Reshaping a nanobody against a bacterial 8-oxo-dGTP diphosphatase

The nanobody covers a surface of bacterial 8-oxo-dGTP diphosphatase made of several strands, their neighboring loops and a short stretch of helix. Aromatic and aliphatic side chains lie here among charges of both signs, so each binder position meets its own local chemistry.

Target sequence: MPITVTAAVIIDENKRLFLAKRKKNDTLGGFWEFPGGKLEPGEKPDKCLEREIKEELDFEIRAKAPFNFSYFEYGNKKILLLAYLCEYISGEARALECDDFGFFEKNDIASSKMPIAPADVALLNEIIERGLIK

Starting nanobody: QVQLQESGGGLVQAGGSLRLSCAASGINVSKLDNAWYRQTPGKQRERIAIITVNGSTNYVDSVKGRFTISRDDAKNTMYLQMNSLIPEDTAVYYCNLFKTVKVDEEEFWGRGTQVTVSS

In silico complex, binder last:
Amino acid sequence: MPITVTAAVIIDENKRLFLAKRKKNDTLGGFWEFPGGKLEPGEKPDKCLEREIKEELDFEIRAKAPFNFSYFEYGNKKILLLAYLCEYISGEARALECDDFGFFEKNDIASSKMPIAPADVALLNEIIERGLIK
Amino acid sequence: QVQLQESGGGLVQAGGSLRLSCAASGINVSKLDNAWYRQTPGKQRERIAIITVNGSTNYVDSVKGRFTISRDDAKNTMYLQMNSLIPEDTAVYYCNLFKTVKVDEEEFWGRGTQVTVSS
């Protein structure tokens, strides 16, 4: 059975995408990723995202709708990534479990100074191809 | 069982070159992120180069332009080409294979190989 993970697609009023930078000492330290996490037993994906964002960033979101999924191999494991369109509800983001965060335009993301976690590249490319961010 | 075996370290004069190799068994390097780390005594191990499963590369500033990470899928081996070496590159170099999807992480390490750059 694949490992199921979730990703929050949060786009602000200026059509910028929320990303978080992994802590320097973590695996892929310094890489940017969509916030989210692994489903816990019995947990629904939308609740997983709301919990993870609160734990990692201390702000409230609502997972509104499925955006897309991807299924891929990574090492000897199979990964199912579930992406949800999310909306901001309240709070101000704080870097509780990451080294940095922000809302970015596609030109920022294309920079060599902002490497993207490999598991998130396909989702990012789709967001860009669909014109969801400027 | 996953095993990583580094080779190619040694003593080299400043300005010289070395190529480090890391041969893997029990897992395919092509299906993982591949990295080289280095460590000097009394300091934390730092990642200096990575080639991701998607083929993208990233380097720390201190080695950018001088070091090149690569892999040979047929030999199941990753490499670090180190050019224009300086005494500050003296360290134990470790190869690392890993995967990361959010908090789901798994990694494998080599035993390390010493690189010494004399002035």

Residues are numbered sequentially along each chain, without an antibody numbering scheme. All structures and effects on binding are computed, and none has been tested experimentally. Each step makes a substitution in the parent sequence, the best design up to that point, and is judged against it.

We begin with D33->F in CDR1, where the aspartate hydrogen-bonds to target Y74 and rests against it. The prediction is that this makes the nanobody bind far worse. No reliable bound arrangement emerges, so there are no new contacts to read. A bulky ring probably fits poorly where a small polar group meets the tyrosine. The parent keeps D33.

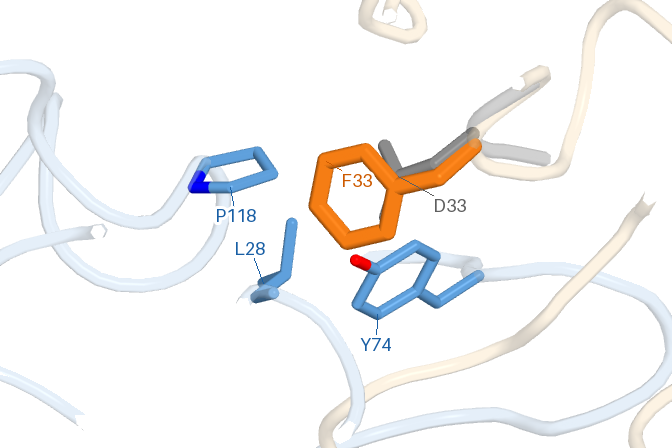
D33->F laid onto the parent's pose, with the old side chain in gray, the new one in orange and target L28, Y74 and P118 in blue. Throughout, dashed lines are the polar contacts of just the one model drawn; a bond that most other predictions lack is treated as absent in the text.

K99->W replaces a CDR3 lysine that lies against target Y74 and K77, close to the positive charge of the latter. The substitution is predicted to be favorable for binding. Tryptophan keeps both neighbors and also reaches target I3, so it likely helps by covering more nonpolar surface, and perhaps by removing the repulsion. Nearby contacts shift: binder T100 gains a hydrogen bond to target R22, while binder E105 loses its salt bridge there. W99 joins the parent sequence.

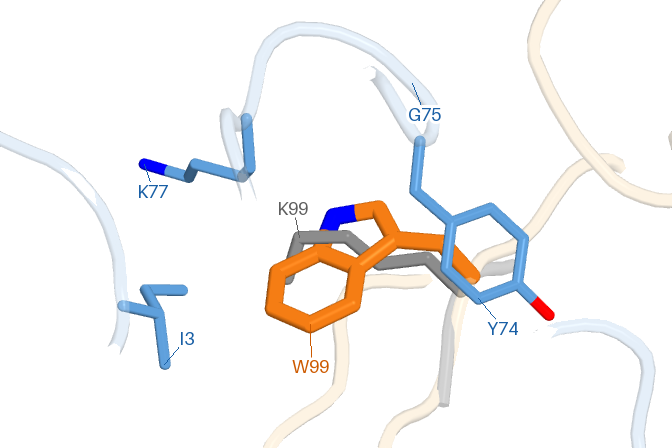
K99->W beside target I3, Y74, G75 and K77.

In CDR1, K31->R changes a lysine that forms a salt bridge with target E73 and a backbone-to-backbone hydrogen bond with target G75. In predicted binding, the variant is probably indistinguishable from the parent. Arginine makes both interactions and also leans on G75, suggesting that either long, flexible side chain serves. K31 stays.

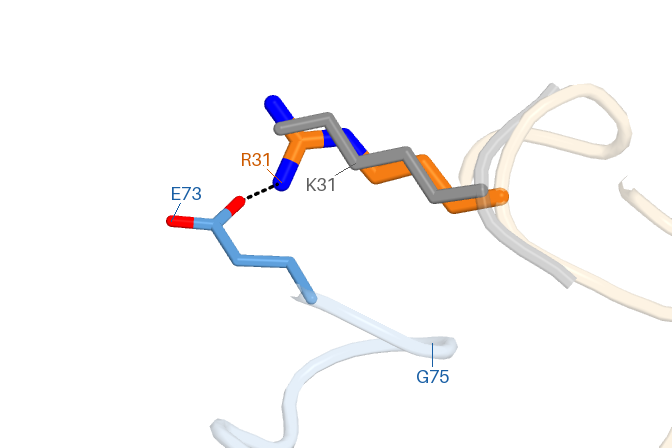
K31->R with target E73 and G75.

W99->F puts a smaller ring in place of the CDR3 tryptophan that touches target I3, Y74 and K77. With it, the binder is expected to grip the target worse. Phenylalanine still meets Y74 and K77 but loses I3, and binder N54 slips away from target P118. Since both rings are uncharged, the greater reach of tryptophan seems to matter. W99 is retained.

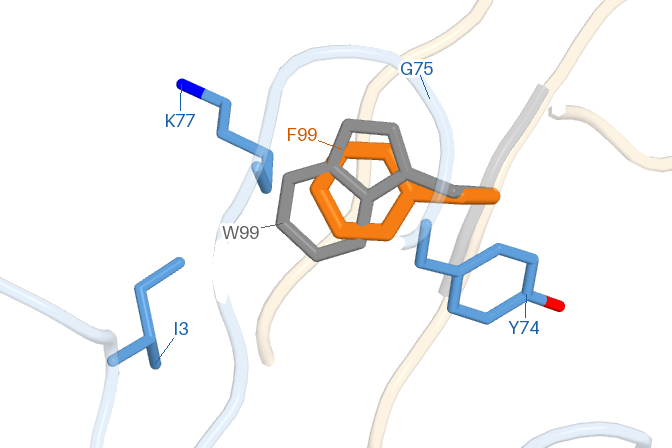
W99->F beside target I3, Y74, G75 and K77.

Moving to CDR2, T52->N alters a threonine nestled against target F31 and P118. This makes the modelled binding far worse. Asparagine touches the same pair, while binder K31 loses its salt bridge to target E73 and binder N54 its packing against P118. These changes do not clearly explain so large a drop. Possibly a polar amide suits this nonpolar patch less well than the branched, methyl-bearing threonine, which stays.

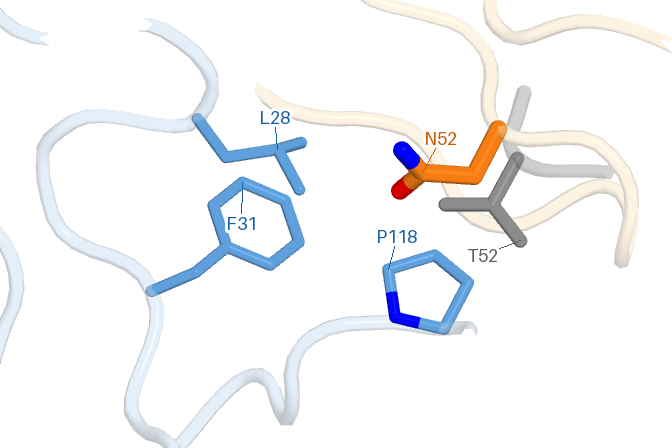
T52->N among target L28, F31 and P118.

Next door in CDR2, V53->S replaces a valine that sits against target Y74. The substitution is computed to be strongly unfavorable. Serine leaves the tyrosine and only grazes target P118. Although some contacts appear elsewhere, binder K31 loses its bonds to target E73 and G75, and binder I27 parts from target N76. The valine's nonpolar bulk may both cover Y74 and help seat CDR1. The parent keeps V53.

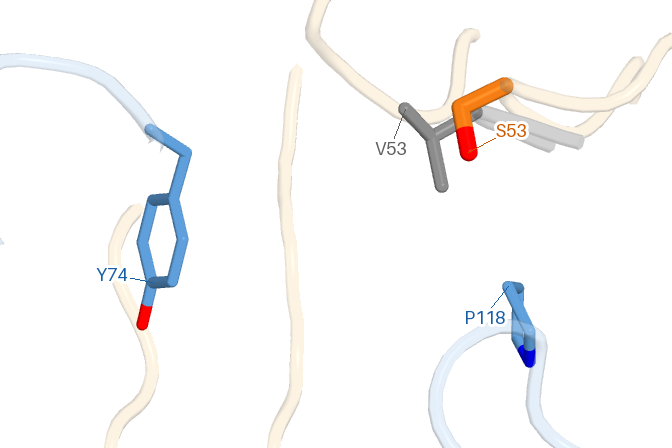
V53->S with target Y74 and P118.

E107->D shortens a CDR3 glutamate that just brushes target T27. The prediction flags it as probably far looser than the parent. The variant cannot be placed on the target with confidence, and the glutamate's faint contact does not explain why. An effect on the shape of CDR3 is one possibility. E107 remains.

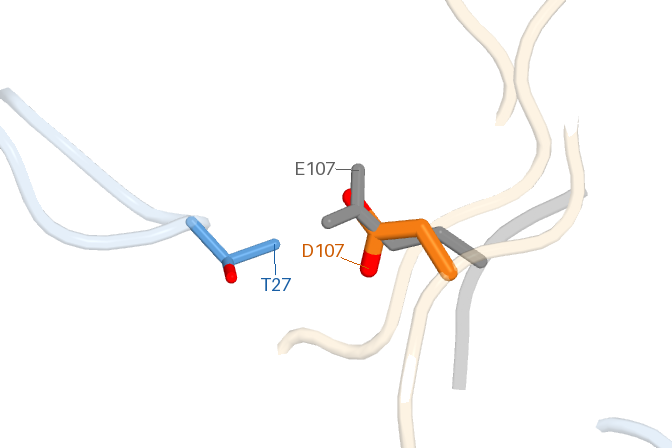
E107->D near target T27.

Back in CDR2, N54->S changes an asparagine that rests on target P118. With serine, the binder is predicted to hold the target less well. The new residue finds no lasting contact, probably because it is too short to reach the proline. The parent sequence is unchanged.

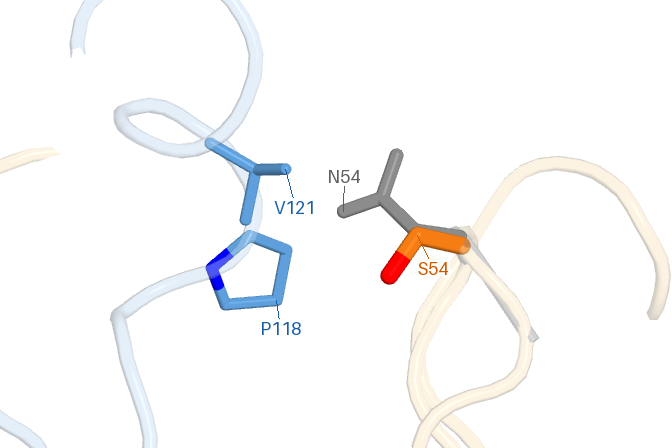
N54->S near target P118 and V121.

V103->G removes the side chain of a CDR3 valine that has no consistent contact with the target. In the model, this makes the nanobody bind better. Glycine has no steady partner either, while binder V101 loses its packing against target Y74 and binder K102 its backbone hydrogen bond to target R22. The contacts therefore do not account for the gain, though glycine may let the loop turn with less strain. G103 is carried forward alongside W99.

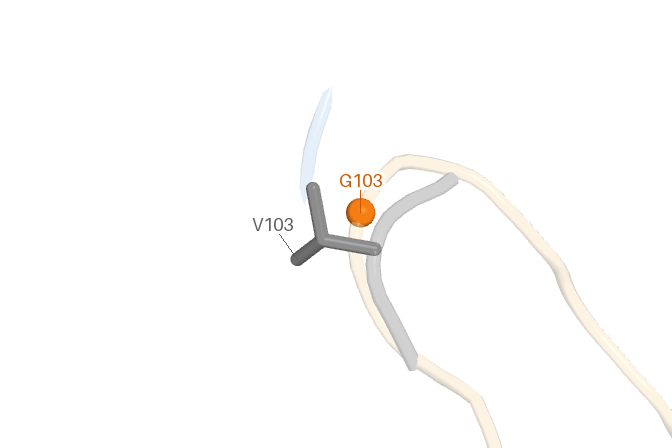
V103->G, with no target residue near enough to be drawn.

Also in CDR3, T100->D puts a negative charge where threonine lies against target T27 and L28. The substitution is expected to favor binding. Aspartate forms a salt bridge with target R22 and hydrogen-bonds to T27 and the backbone of L28, against which it still packs. Its own backbone bonds to target Y74. Elsewhere, binder framework residue R47 gains a hydrogen bond to the T27 backbone, and binder N54 loses one to the backbone of target P118. A carboxylate likely suits this spot because a positive charge and hydrogen-bond donors surround it. D100 enters the parent sequence.

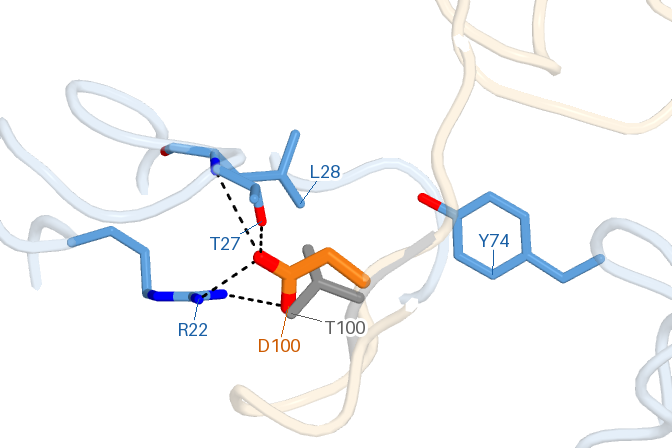
T100->D among target R22, T27, L28 and Y74.

D33->N exchanges acid for amide at the CDR1 position that touches and hydrogen-bonds to target Y74. Its computed binding is probably no different from the parent's. Asparagine preserves both contacts, and binder N54 regains its hydrogen bond to the backbone of target P118. Set beside the phenylalanine result, this suggests that size and hydrogen bonding count for more here than charge. D33 stays.

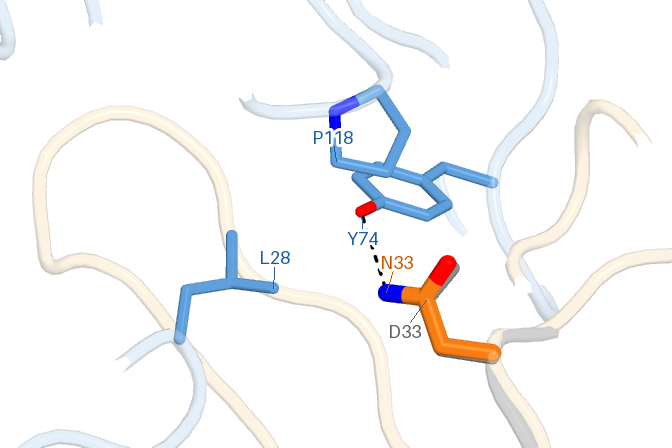
D33->N with target L28, Y74 and P118.

K31->F places a ring at the CDR1 lysine that pairs with target E73 and bonds through its backbone to target G75. With this substitution, the predicted grip is far worse. The model settles on no trustworthy complex, so the reason is uncertain. A rigid, nonpolar ring may be hard to accommodate where flexible, polar-tipped side chains fit. The parent keeps K31.

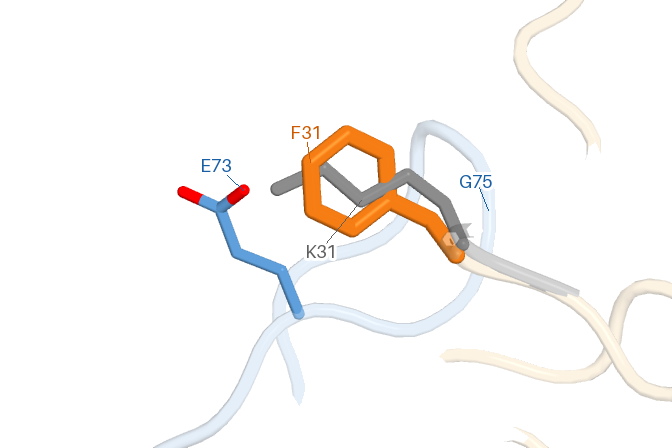
K31->F laid onto the parent's pose, near target E73 and G75.

In CDR2, N58->V replaces an asparagine in only glancing contact with target S112 and P115. The substitution is modelled as neutral for binding. Valine settles against target F31 and P115, but this added packing apparently offers no net advantage. N58 is retained.

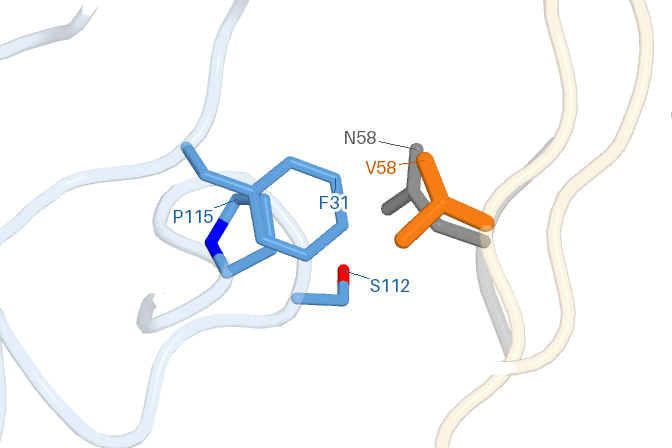
N58->V near target F31, S112 and P115.

K102->Q takes the charge off a CDR3 lysine that forms salt bridges with target E33 and D120. On the target, this lysine also hydrogen-bonds to the F34 backbone and lies along V5, G36 and G37. The prediction marks the variant as probably about as tight as the parent. Glutamine gives up the salt bridges and V5 but keeps F34 and both glycines, and binder N54 recovers its bond to the backbone of target P118. The salt bridges may do little more than repay the cost of taking a charge out of water. K102 stays.

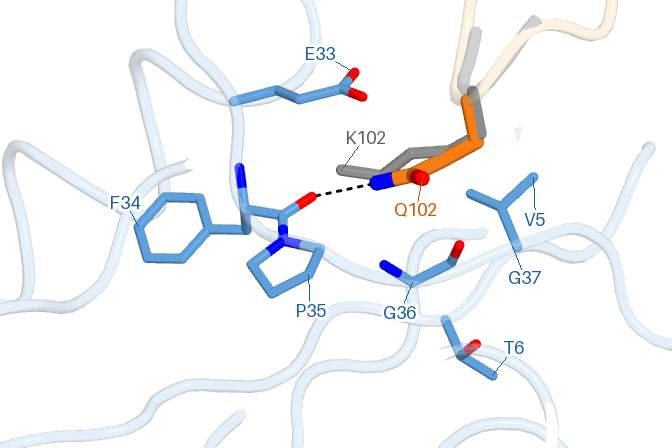
K102->Q among target V5, E33, F34, G36 and G37.

K31->Q puts a neutral amide in place of the CDR1 lysine linked to target E73 and G75. With glutamine, the binder is expected to grip about the same. The salt bridge goes, as does the contact of binder K102 with target V5, but glutamine keeps the backbone bond to G75 and packs against it. Positive charge thus seems dispensable at this position. The parent sequence keeps its lysine.

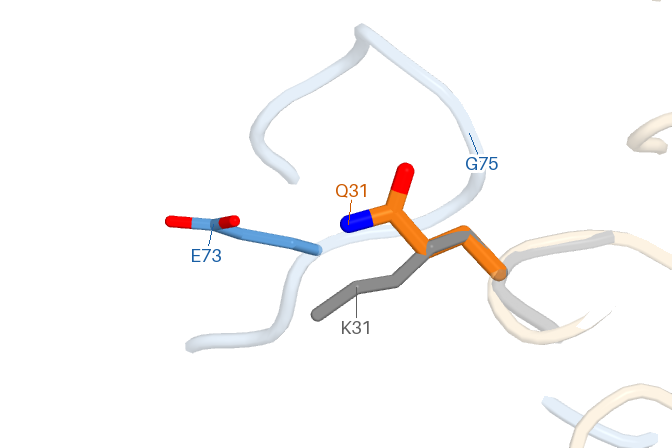
K31->Q with target E73 and G75.

The best design overall carries K99->W/T100->D/V103->G, all in CDR3. It is predicted to bind far better than the starting nanobody, and its interface is modelled with confidence.

Final sequence: QVQLQESGGGLVQAGGSLRLSCAASGINVSKLDNAWYRQTPGKQRERIAIITVNGSTNYVDSVKGRFTISRDDAKNTMYLQMNSLIPEDTAVYYCNLFWDVKGDEEEFWGRGTQVTVSS

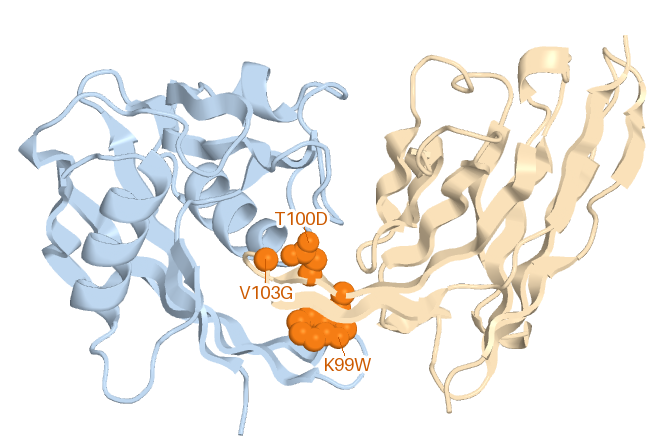
The whole final complex, with the target in pale blue, the binder in pale orange and the side chains that differ from the start as orange spheres.

Against this target, the predictions favor a CDR3 with a large aromatic at position 99 to span target I3, Y74 and K77, an aspartate at 100 to engage target R22, T27 and L28, and a glycine at 103. In CDR2, they favor keeping T52, V53 and N54 over the patch formed by target F31, Y74 and P118. In CDR1, they favor a small hydrogen-bonding residue at 33, aspartate or asparagine, and a long polar one at 31, whether lysine, arginine or glutamine, with its backbone bonded to target G75. Binder position 58 accepts valine and 102 accepts glutamine, with no predicted gain.

The changes to avoid in the binder are phenylalanine at 31 or 33, a smaller ring at 99, asparagine at 52, serine at 53 or 54, and aspartate at 107, where the glutamate appears to matter despite its light contact with the target.